Scientist: An exposed methionine sits on one strand of our target, a YtkA-like domain-containing protein from Gammaproteobacteria. How does the 70-residue minibinder meet it?

The target sequence is MHRAYLLILLILSQEALATKALSVTYSSSIEPIAINVMHEWVLTIQSIDGNPITHADIVVEGGMPEHNHGLPTVPKVTKNLGNGRYLLQGIRFHMSGFWEMKITVKIEGDEHVVMFPLEL

The starting binder is QRRDEEEFRALFQLGRRLLRRLYRALRRRARRRGQRLRPQMYFTLSRNKKTGQYQYKFNLNYYYYYPAAQ

This is the structural model for those sequences.
Amino acid sequence: MHRAYLLILLILSQEALATKALSVTYSSSIEPIAINVMHEWVLTIQSIDGNPITHADIVVEGGMPEHNHGLPTVPKVTKNLGNGRYLLQGIRFHMSGFWEMKITVKIEGDEHVVMFPLEL
Amino acid sequence: QRRDEEEFRALFQLGRRLLRRLYRALRRRARRRGQRLRPQMYFTLSRNKKTGQYQYKFNLNYYYYYPAAQ
Repeated sequence: MHRAYLLILLILSQEALATKALSVTYSSSIEPIAINVMHEWVLTIQSIDGNPITHADIVVEGGMPEHNHGLPTVPKVTKNLGNGRYLLQGIRFHMSGFWEMKITVKIEGDEHVVMFPLEL
Repeated sequence: QRRDEEEFRALFQLGRRLLRRLYRALRRRARRRGQRLRPQMYFTLSRNKKTGQYQYKFNLNYYYYYPAAQ
């Protein structure tokens, strides 16, 4: 009986003491996203409470897992636009199909890895 | 001691596989019906480097739509 309580307490305390959750969203400079068009995204990074995260270190990787290759480009965050917004430049998807965009966000002592699936 | 880079990477790969399987199923349904899938689906794996605690978060929102005529 009390061992089940210990497991529940551990789960609850882990969530209560866990890394602050982030909201990471993107807005593409082209809509819909078209094949072989160089474009950019604006990333918006906020705490779950809606407070902007203005000092994030961001790394982006993209690829097609079914074709075992990455993007033909090297997308990078080139500007901190303020208010939790970051300019991600150098995006070009050269093939139709299923893509994964992996965004790693580092904030002081926390690391967040966000994965966006895309069907193009 | 059981919280190393390999464990974090393994958790990421698990989330990636689960999300991909769901996405492909939804895409197959859309294709059969002449629809397109607009996914608002993603996951976040978070780690506090000082405590080693992990958090998973999945957003599984999506909708179907018909592509516009030319």

Colleague: From two sides. The binder's second strand pairs with the target's through backbone hydrogen bonds to Glu111, Val113 and that methionine, Met115. The binder's helix lies alongside, with Phe12 against the target's Lys102, Val113 and Met115, and Arg16 in a salt bridge to its Glu100. None of these binders has been made or assayed, so every structure and outcome is a prediction.

Scientist: Taking the start as our working design, what does L19M+T44F+Q55M do?

Colleague: It scores below the start. In the binder's helix, Met19 keeps the contact with the target's Pro117 and adds Met115. On the pairing strand, Phe44 reaches the target's Ala21, Leu22 and His112 as well as Val114, while Met55 on the third strand rests against Ala18 and Ala21. However, binder Lys49 loses its backbone hydrogen bond to the target's Gly109. More contact need not mean a better design.

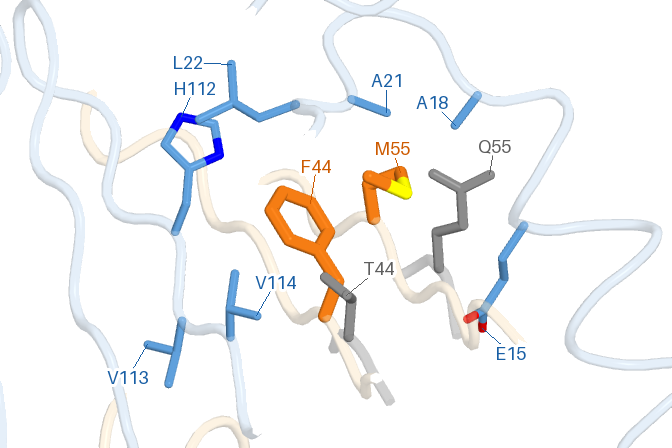
T44F and Q55M near the target's Ala18, Ala21, His112 and Val114, with old side chains gray, new ones orange and target residues blue. Each close-up shows one of several predicted models, with close polar atoms joined by dashes; only those that persist from model to model count as bonds in the text.

Scientist: What about R16D+Y42E+K57L?

Colleague: Predicted affinity falls sharply, and the variant has no reliable placement on the target. Asp16 would put a negative charge where arginine paired with the target's Glu100. Glu42 replaces a ring that covered the target's hydrophobic Val114 and Phe116. Either could be costly, whereas binder Lys57 only grazed the target.

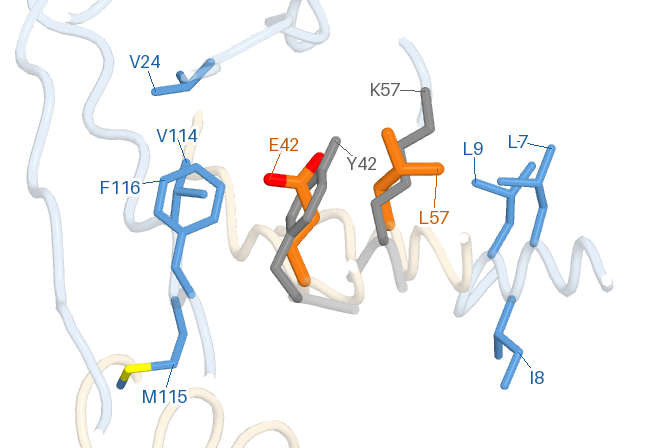
Y42E and K57L with the target's Val114, Met115 and Phe116.

Scientist: And L19V+R47P+Y54L?

Colleague: That is far inferior by the score, again with an uncertain pose. Binder Arg47 had both a salt bridge and a backbone hydrogen bond to the target's Glu111. Proline has neither a charge nor a backbone NH, so it may disrupt the strand pairing. Val19 also has less reach than the leucine that met the target's Pro117. Binder Tyr54 had no lasting contact.

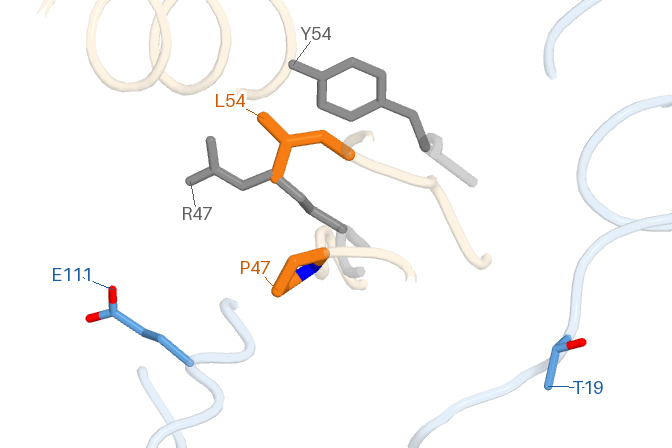
R47P and Y54L with the target's Thr19 and Glu111.

Scientist: How does F12R+Y42L fare?

Colleague: It is expected to hurt binding, and the binder finds no dependable position. Both edits remove aromatic rings from largely nonpolar patches. Arg12 would also bring a positive charge near the target's Lys102, and Leu42 might cover Val114 and Phe116 less fully.

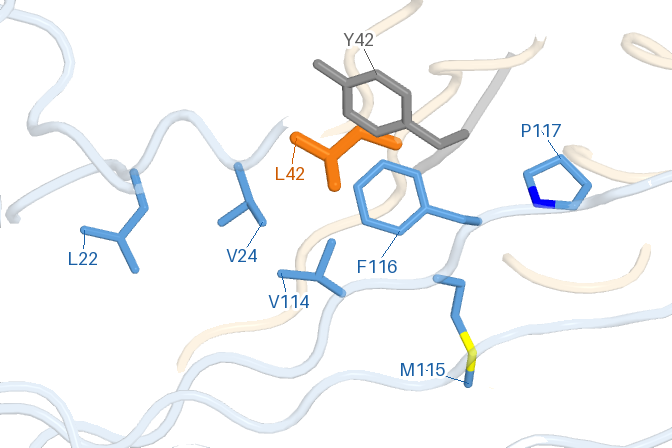
Y42L with the target's Val114, Phe116 and Pro117.

Scientist: What happens with F12L+M41S+Q53E?

Colleague: The variant scores below the working design, with a pose too doubtful to read contacts from. Binder Met41 and Gln53 only brushed the target, so the smaller side chain at 12, facing Val113 and Met115, is a plausible but unconfirmed cause.

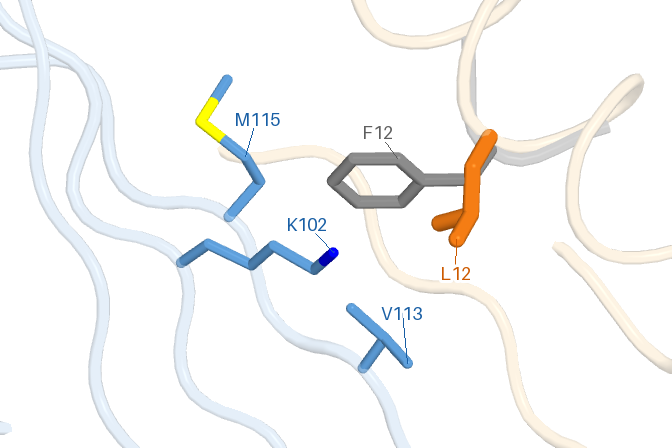
F12L, with the variant laid onto the earlier pose, beside the target's Lys102, Val113 and Met115.

Scientist: And P39L+M41S+T44Y?

Colleague: Predicted affinity rises greatly, and this becomes the working design. On the binder's first strand, Pro39 had no lasting contact, but Leu39 lies against the target's Pro117 and Leu118. Ser41 in the adjoining loop also meets Pro117. Where Thr44 touched only Val114, Tyr44 rests on the target's Ala21 and His112 and hydrogen-bonds to His112 and the backbone of Leu22. The pose shifts, with binder Tyr23 bonding to the target's Glu119 side chain instead of its backbone.

The earlier Phe44 reached the same patch but lacked a hydroxyl, which suggests that the hydrogen bonds matter. Both arrived with other edits, though, so Tyr44 cannot take sole credit.

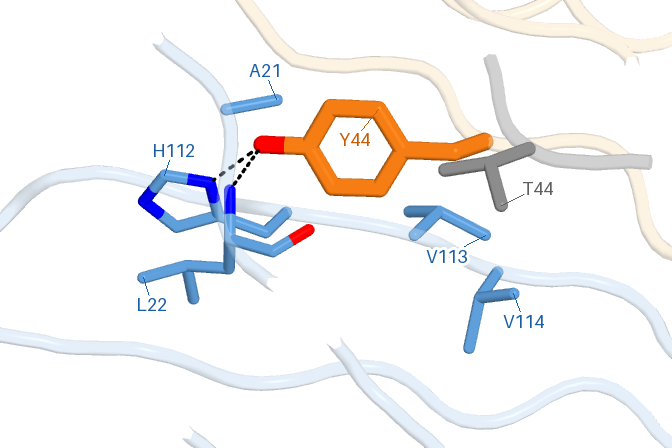
T44Y with the target's Ala21, Leu22, His112 and Val114.

Scientist: From there, what does R47S+K49R give?

Colleague: It is predicted to impair binding severely. Binder Arg47 and Lys49 only skim the target in the working design. Ser47 makes a backbone hydrogen bond to the target's Glu111, while Arg49 has no consistent partner, and binder Tyr23 loses its hold on Glu119. Removing a positive charge near the acidic Asp110 and Glu111 may contribute, but the contacts explain little of so large a drop.

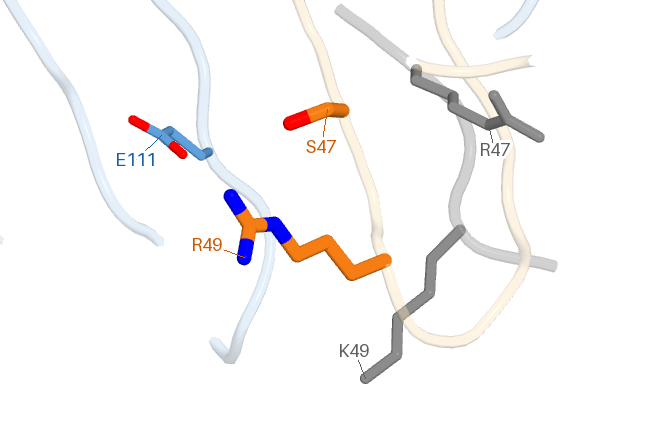
K49R and R47S near the target's Glu111, with the old binder laid onto the new pose.

Scientist: What about R36I+F43L+L45F?

Colleague: It scores far below the working design. Position 36 is away from the target either way. Binder Leu43 and Phe45 keep the backbone bonds to Met115 and Val113, and Leu43 adds side-chain contact with Met115. Yet the pose moves: binder Phe8 and Phe12 both leave the target's Val113, and Phe12 leaves Lys102. Perhaps the reshaped strand side chains displace the helix.

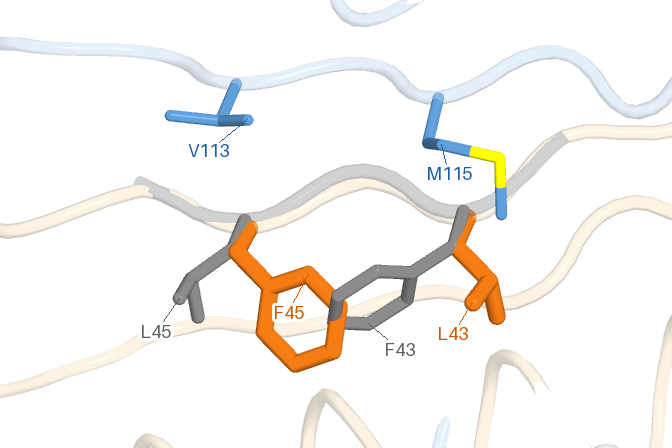
F43L and L45F with the target's Val113 and Met115.

Scientist: And F12V+R38K+Y42F?

Colleague: Predicted affinity drops steeply. Binder Val12 reaches only Val113, giving up the target's Lys102 and Met115. Lys38 fails to keep the salt bridge that arginine made with the target's Glu31. Phe42 still covers Val114 and Phe116, so the other two edits are likelier causes.

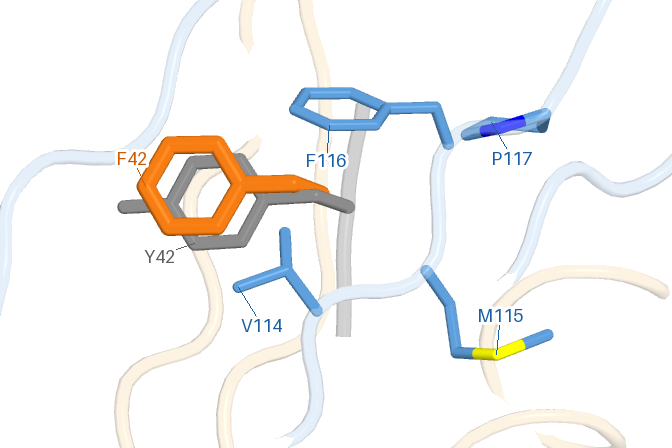
Y42F with the target's Val114 and Phe116.

Scientist: How does L37I+L39F compare?

Colleague: It is inferior by the score. Binder Ile37 loses a faint contact with the target's Glu119, and Phe39 keeps Pro117 but loses Leu118. A flat ring may fit this spot less well than branched leucine. Hydrogen bonds gained elsewhere, to the target's Glu111 and Thr19, do not make up the difference.

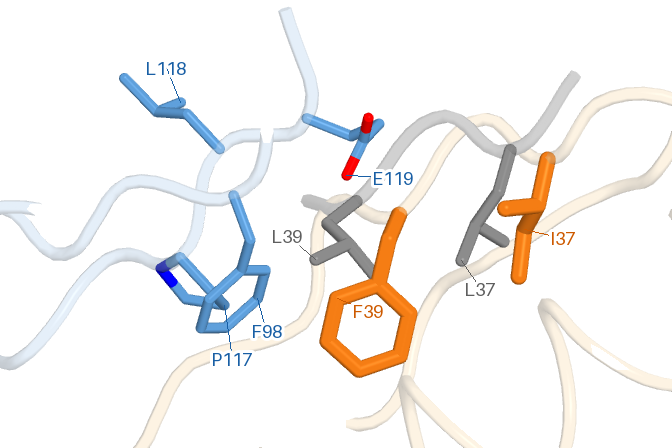
L39F and L37I with the target's Phe98, Pro117, Leu118 and Glu119.

Scientist: What does Y44V+K49R+Y56L do?

Colleague: It is expected to hurt binding. Binder Val44 touches only the target's Val114 and cannot make tyrosine's hydrogen bonds. On the third strand, Leu56 loses the contact and hydrogen bond that Tyr56 had with the target's Gln14. The pose shifts, and Arg49 gains a backbone bond to the target's Gly109, apparently too little to offset the two lost tyrosines.

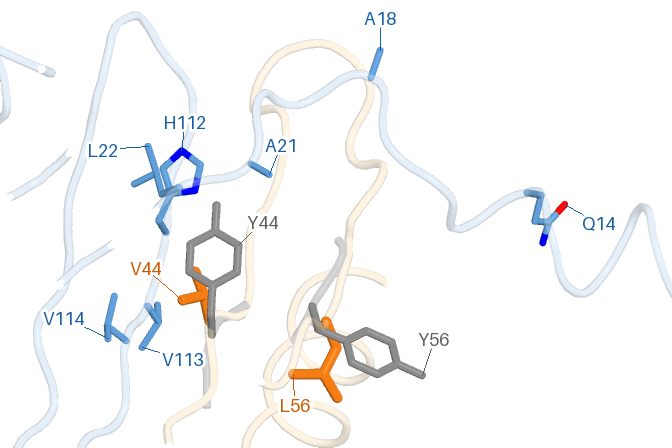
Y44V and Y56L with the target's Gln14, Ala21, His112 and Val114.

Scientist: And F43M+Q53E?

Colleague: This pair is predicted to improve binding, so the working design takes on both edits. Binder Met43 keeps the same backbone bond to the target's Met115, and position 53 has no lasting contact before or after. The contacts do not explain the gain. Flexible methionine might settle more easily within the binder, but that is conjecture.

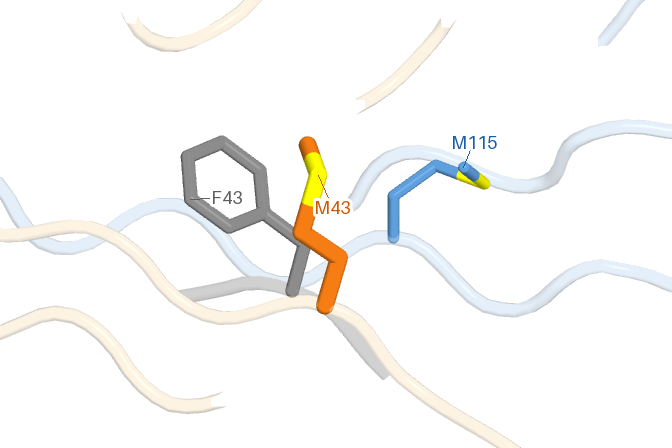
F43M beside the target's Met115.

Scientist: What comes of Y44V+K50A?

Colleague: It scores well below the new working design. There, binder Tyr44 spans the target's Ala21, Leu22, His112 and Val114, whereas Val44 retains only Val114 and neither hydrogen bond. Binder Arg27 also switches its salt bridge from the target's Glu66 to Glu119. Loop position 50 stays clear of the target, which points toward the tyrosine's loss.

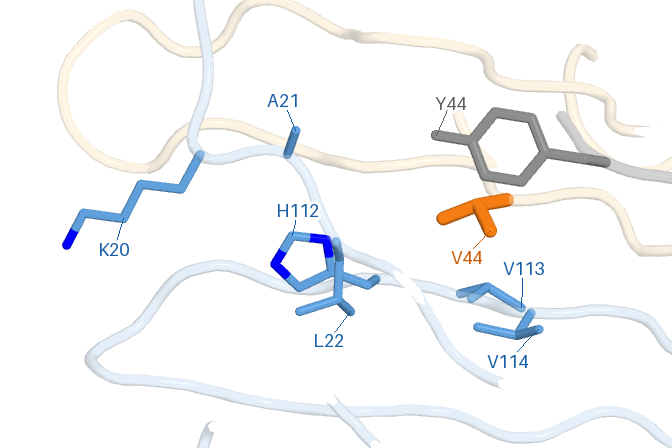
Y44V with the target's Ala21, Leu22, His112 and Val114.

Scientist: And F12L+Y44V+K57R?

Colleague: The variant is much inferior by the score. Binder Leu12 keeps the target's Val113 and Met115 but loses Lys102, and Val44 again meets only Val114. Arg57 on the third strand hydrogen-bonds to the backbone of the target's Leu22, Tyr44's former partner, but the pose shifts and binder Ser41 leaves Pro117.

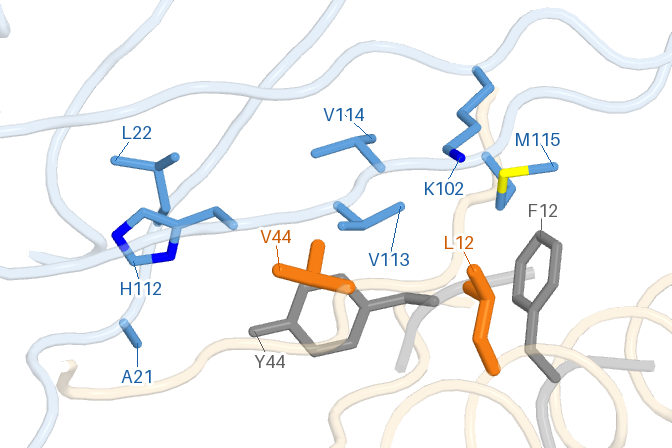
Y44V and F12L with the target's Leu22, Lys102, His112 and Met115.

Scientist: How about D4E+Y44V?

Colleague: Predicted affinity falls a long way. Position 4 in the binder's helix keeps its charge and stays off the target, so Val44 is the likely cause. Besides the losses at 44, binder Tyr23 gives up its hydrogen bond to the target's Glu119.

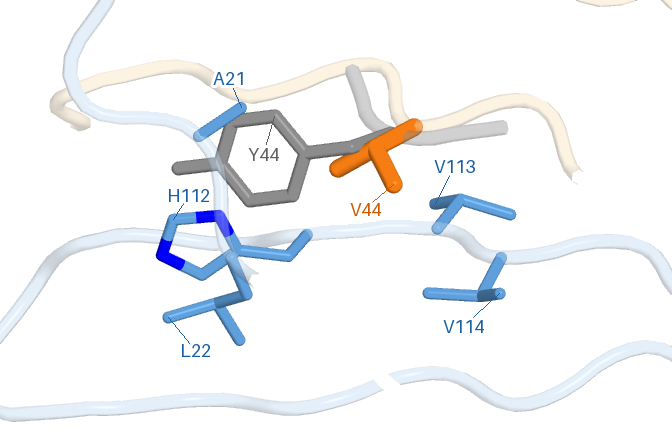
Y44V near the target's Leu22, His112 and Val114, with the old binder laid onto the new pose.

Scientist: What does Y44V+K57R give?

Colleague: It is expected to hurt binding badly, even with Phe12 in place. Binder Arg57 bonds to the target's Leu22 backbone and Ser46 to His112, so both of Tyr44's hydrogen-bond partners are engaged. Evidently these substitutes cannot replace a single side chain that both covers the patch and bonds to it.

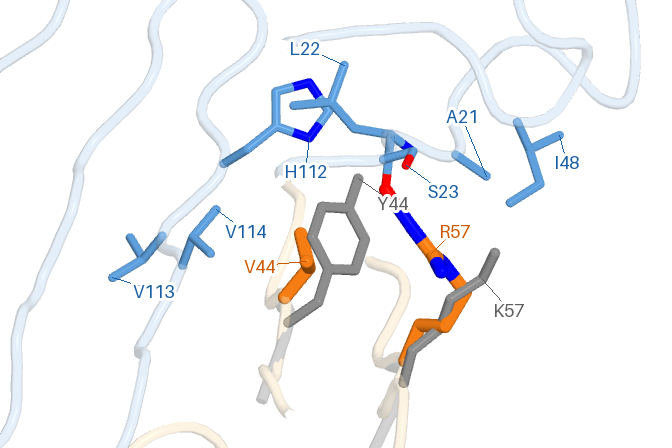
Y44V and K57R with the target's Leu22, Ile48 and His112.

Scientist: And F12L+Y44V?

Colleague: This scores far below the working design too. Binder Leu12 misses the target's Lys102 and Val44 is confined to Val114, although Arg16 and Met43 gain contact with Met115. Every variant carrying Y44V loses ground, whatever accompanies it, which strongly suggests that the tyrosine matters.

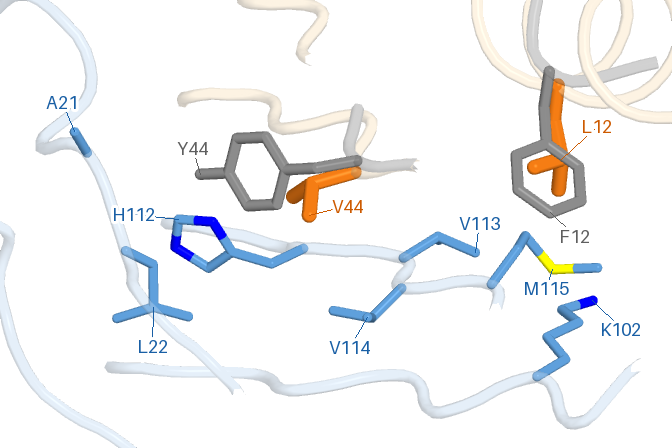
Y44V and F12L with the target's Lys102, His112, Val114 and Met115.

Scientist: Which design is best overall?

Colleague: The one carrying P39L+M41S+F43M+T44Y+Q53E. It scores far above the start, and its interface is predicted with confidence.

Its sequence is QRRDEEEFRALFQLGRRLLRRLYRALRRRARRRGQRLRLQSYMYLSRNKKTGEYQYKFNLNYYYYYPAAQ

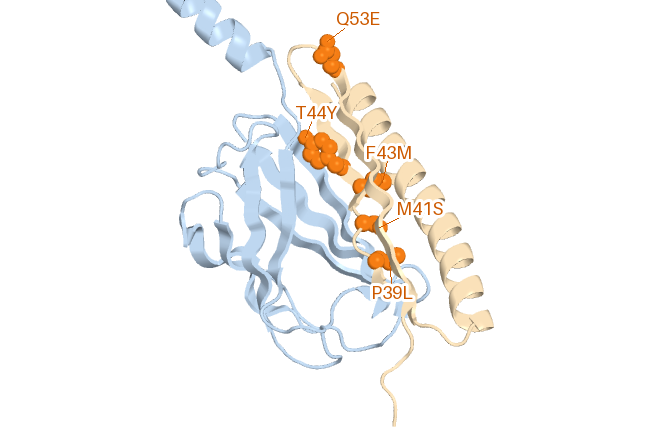
The whole final complex, with the target pale blue, the binder pale orange and side chains that differ from the start as orange spheres.

Scientist: So what does this target want from a binder?

Colleague: The predictions favor a strand whose backbone, at binder positions 43 and 45, pairs with the target's Met115 and Val113. The best-supported side chain is Tyr44, with a ring to cover the target's Ala21, Leu22, His112 and Val114 and the ability to hydrogen-bond there. They also favor an aromatic at binder 42 against the target's Phe116, and leucine at 39 against Pro117 and Leu118, with Ser41 nearby.

On the binder's helix, the favored pattern is Phe12 over the target's Lys102, Val113 and Met115, Leu19 against Met115 and Pro117, and Tyr23 between Phe98 and Glu119. Around the edge, binder arginines meet target glutamates: Arg16 with Glu100, Arg24 and Arg27 with Glu66, and Arg38 with Glu31.

The predictions disfavor valine at 44, smaller or charged residues at 12, acids at 16 or 42, proline in the pairing strand, and bulky rings at 39 or 45. Those edits all come in combinations, so the individual preferences remain inferences.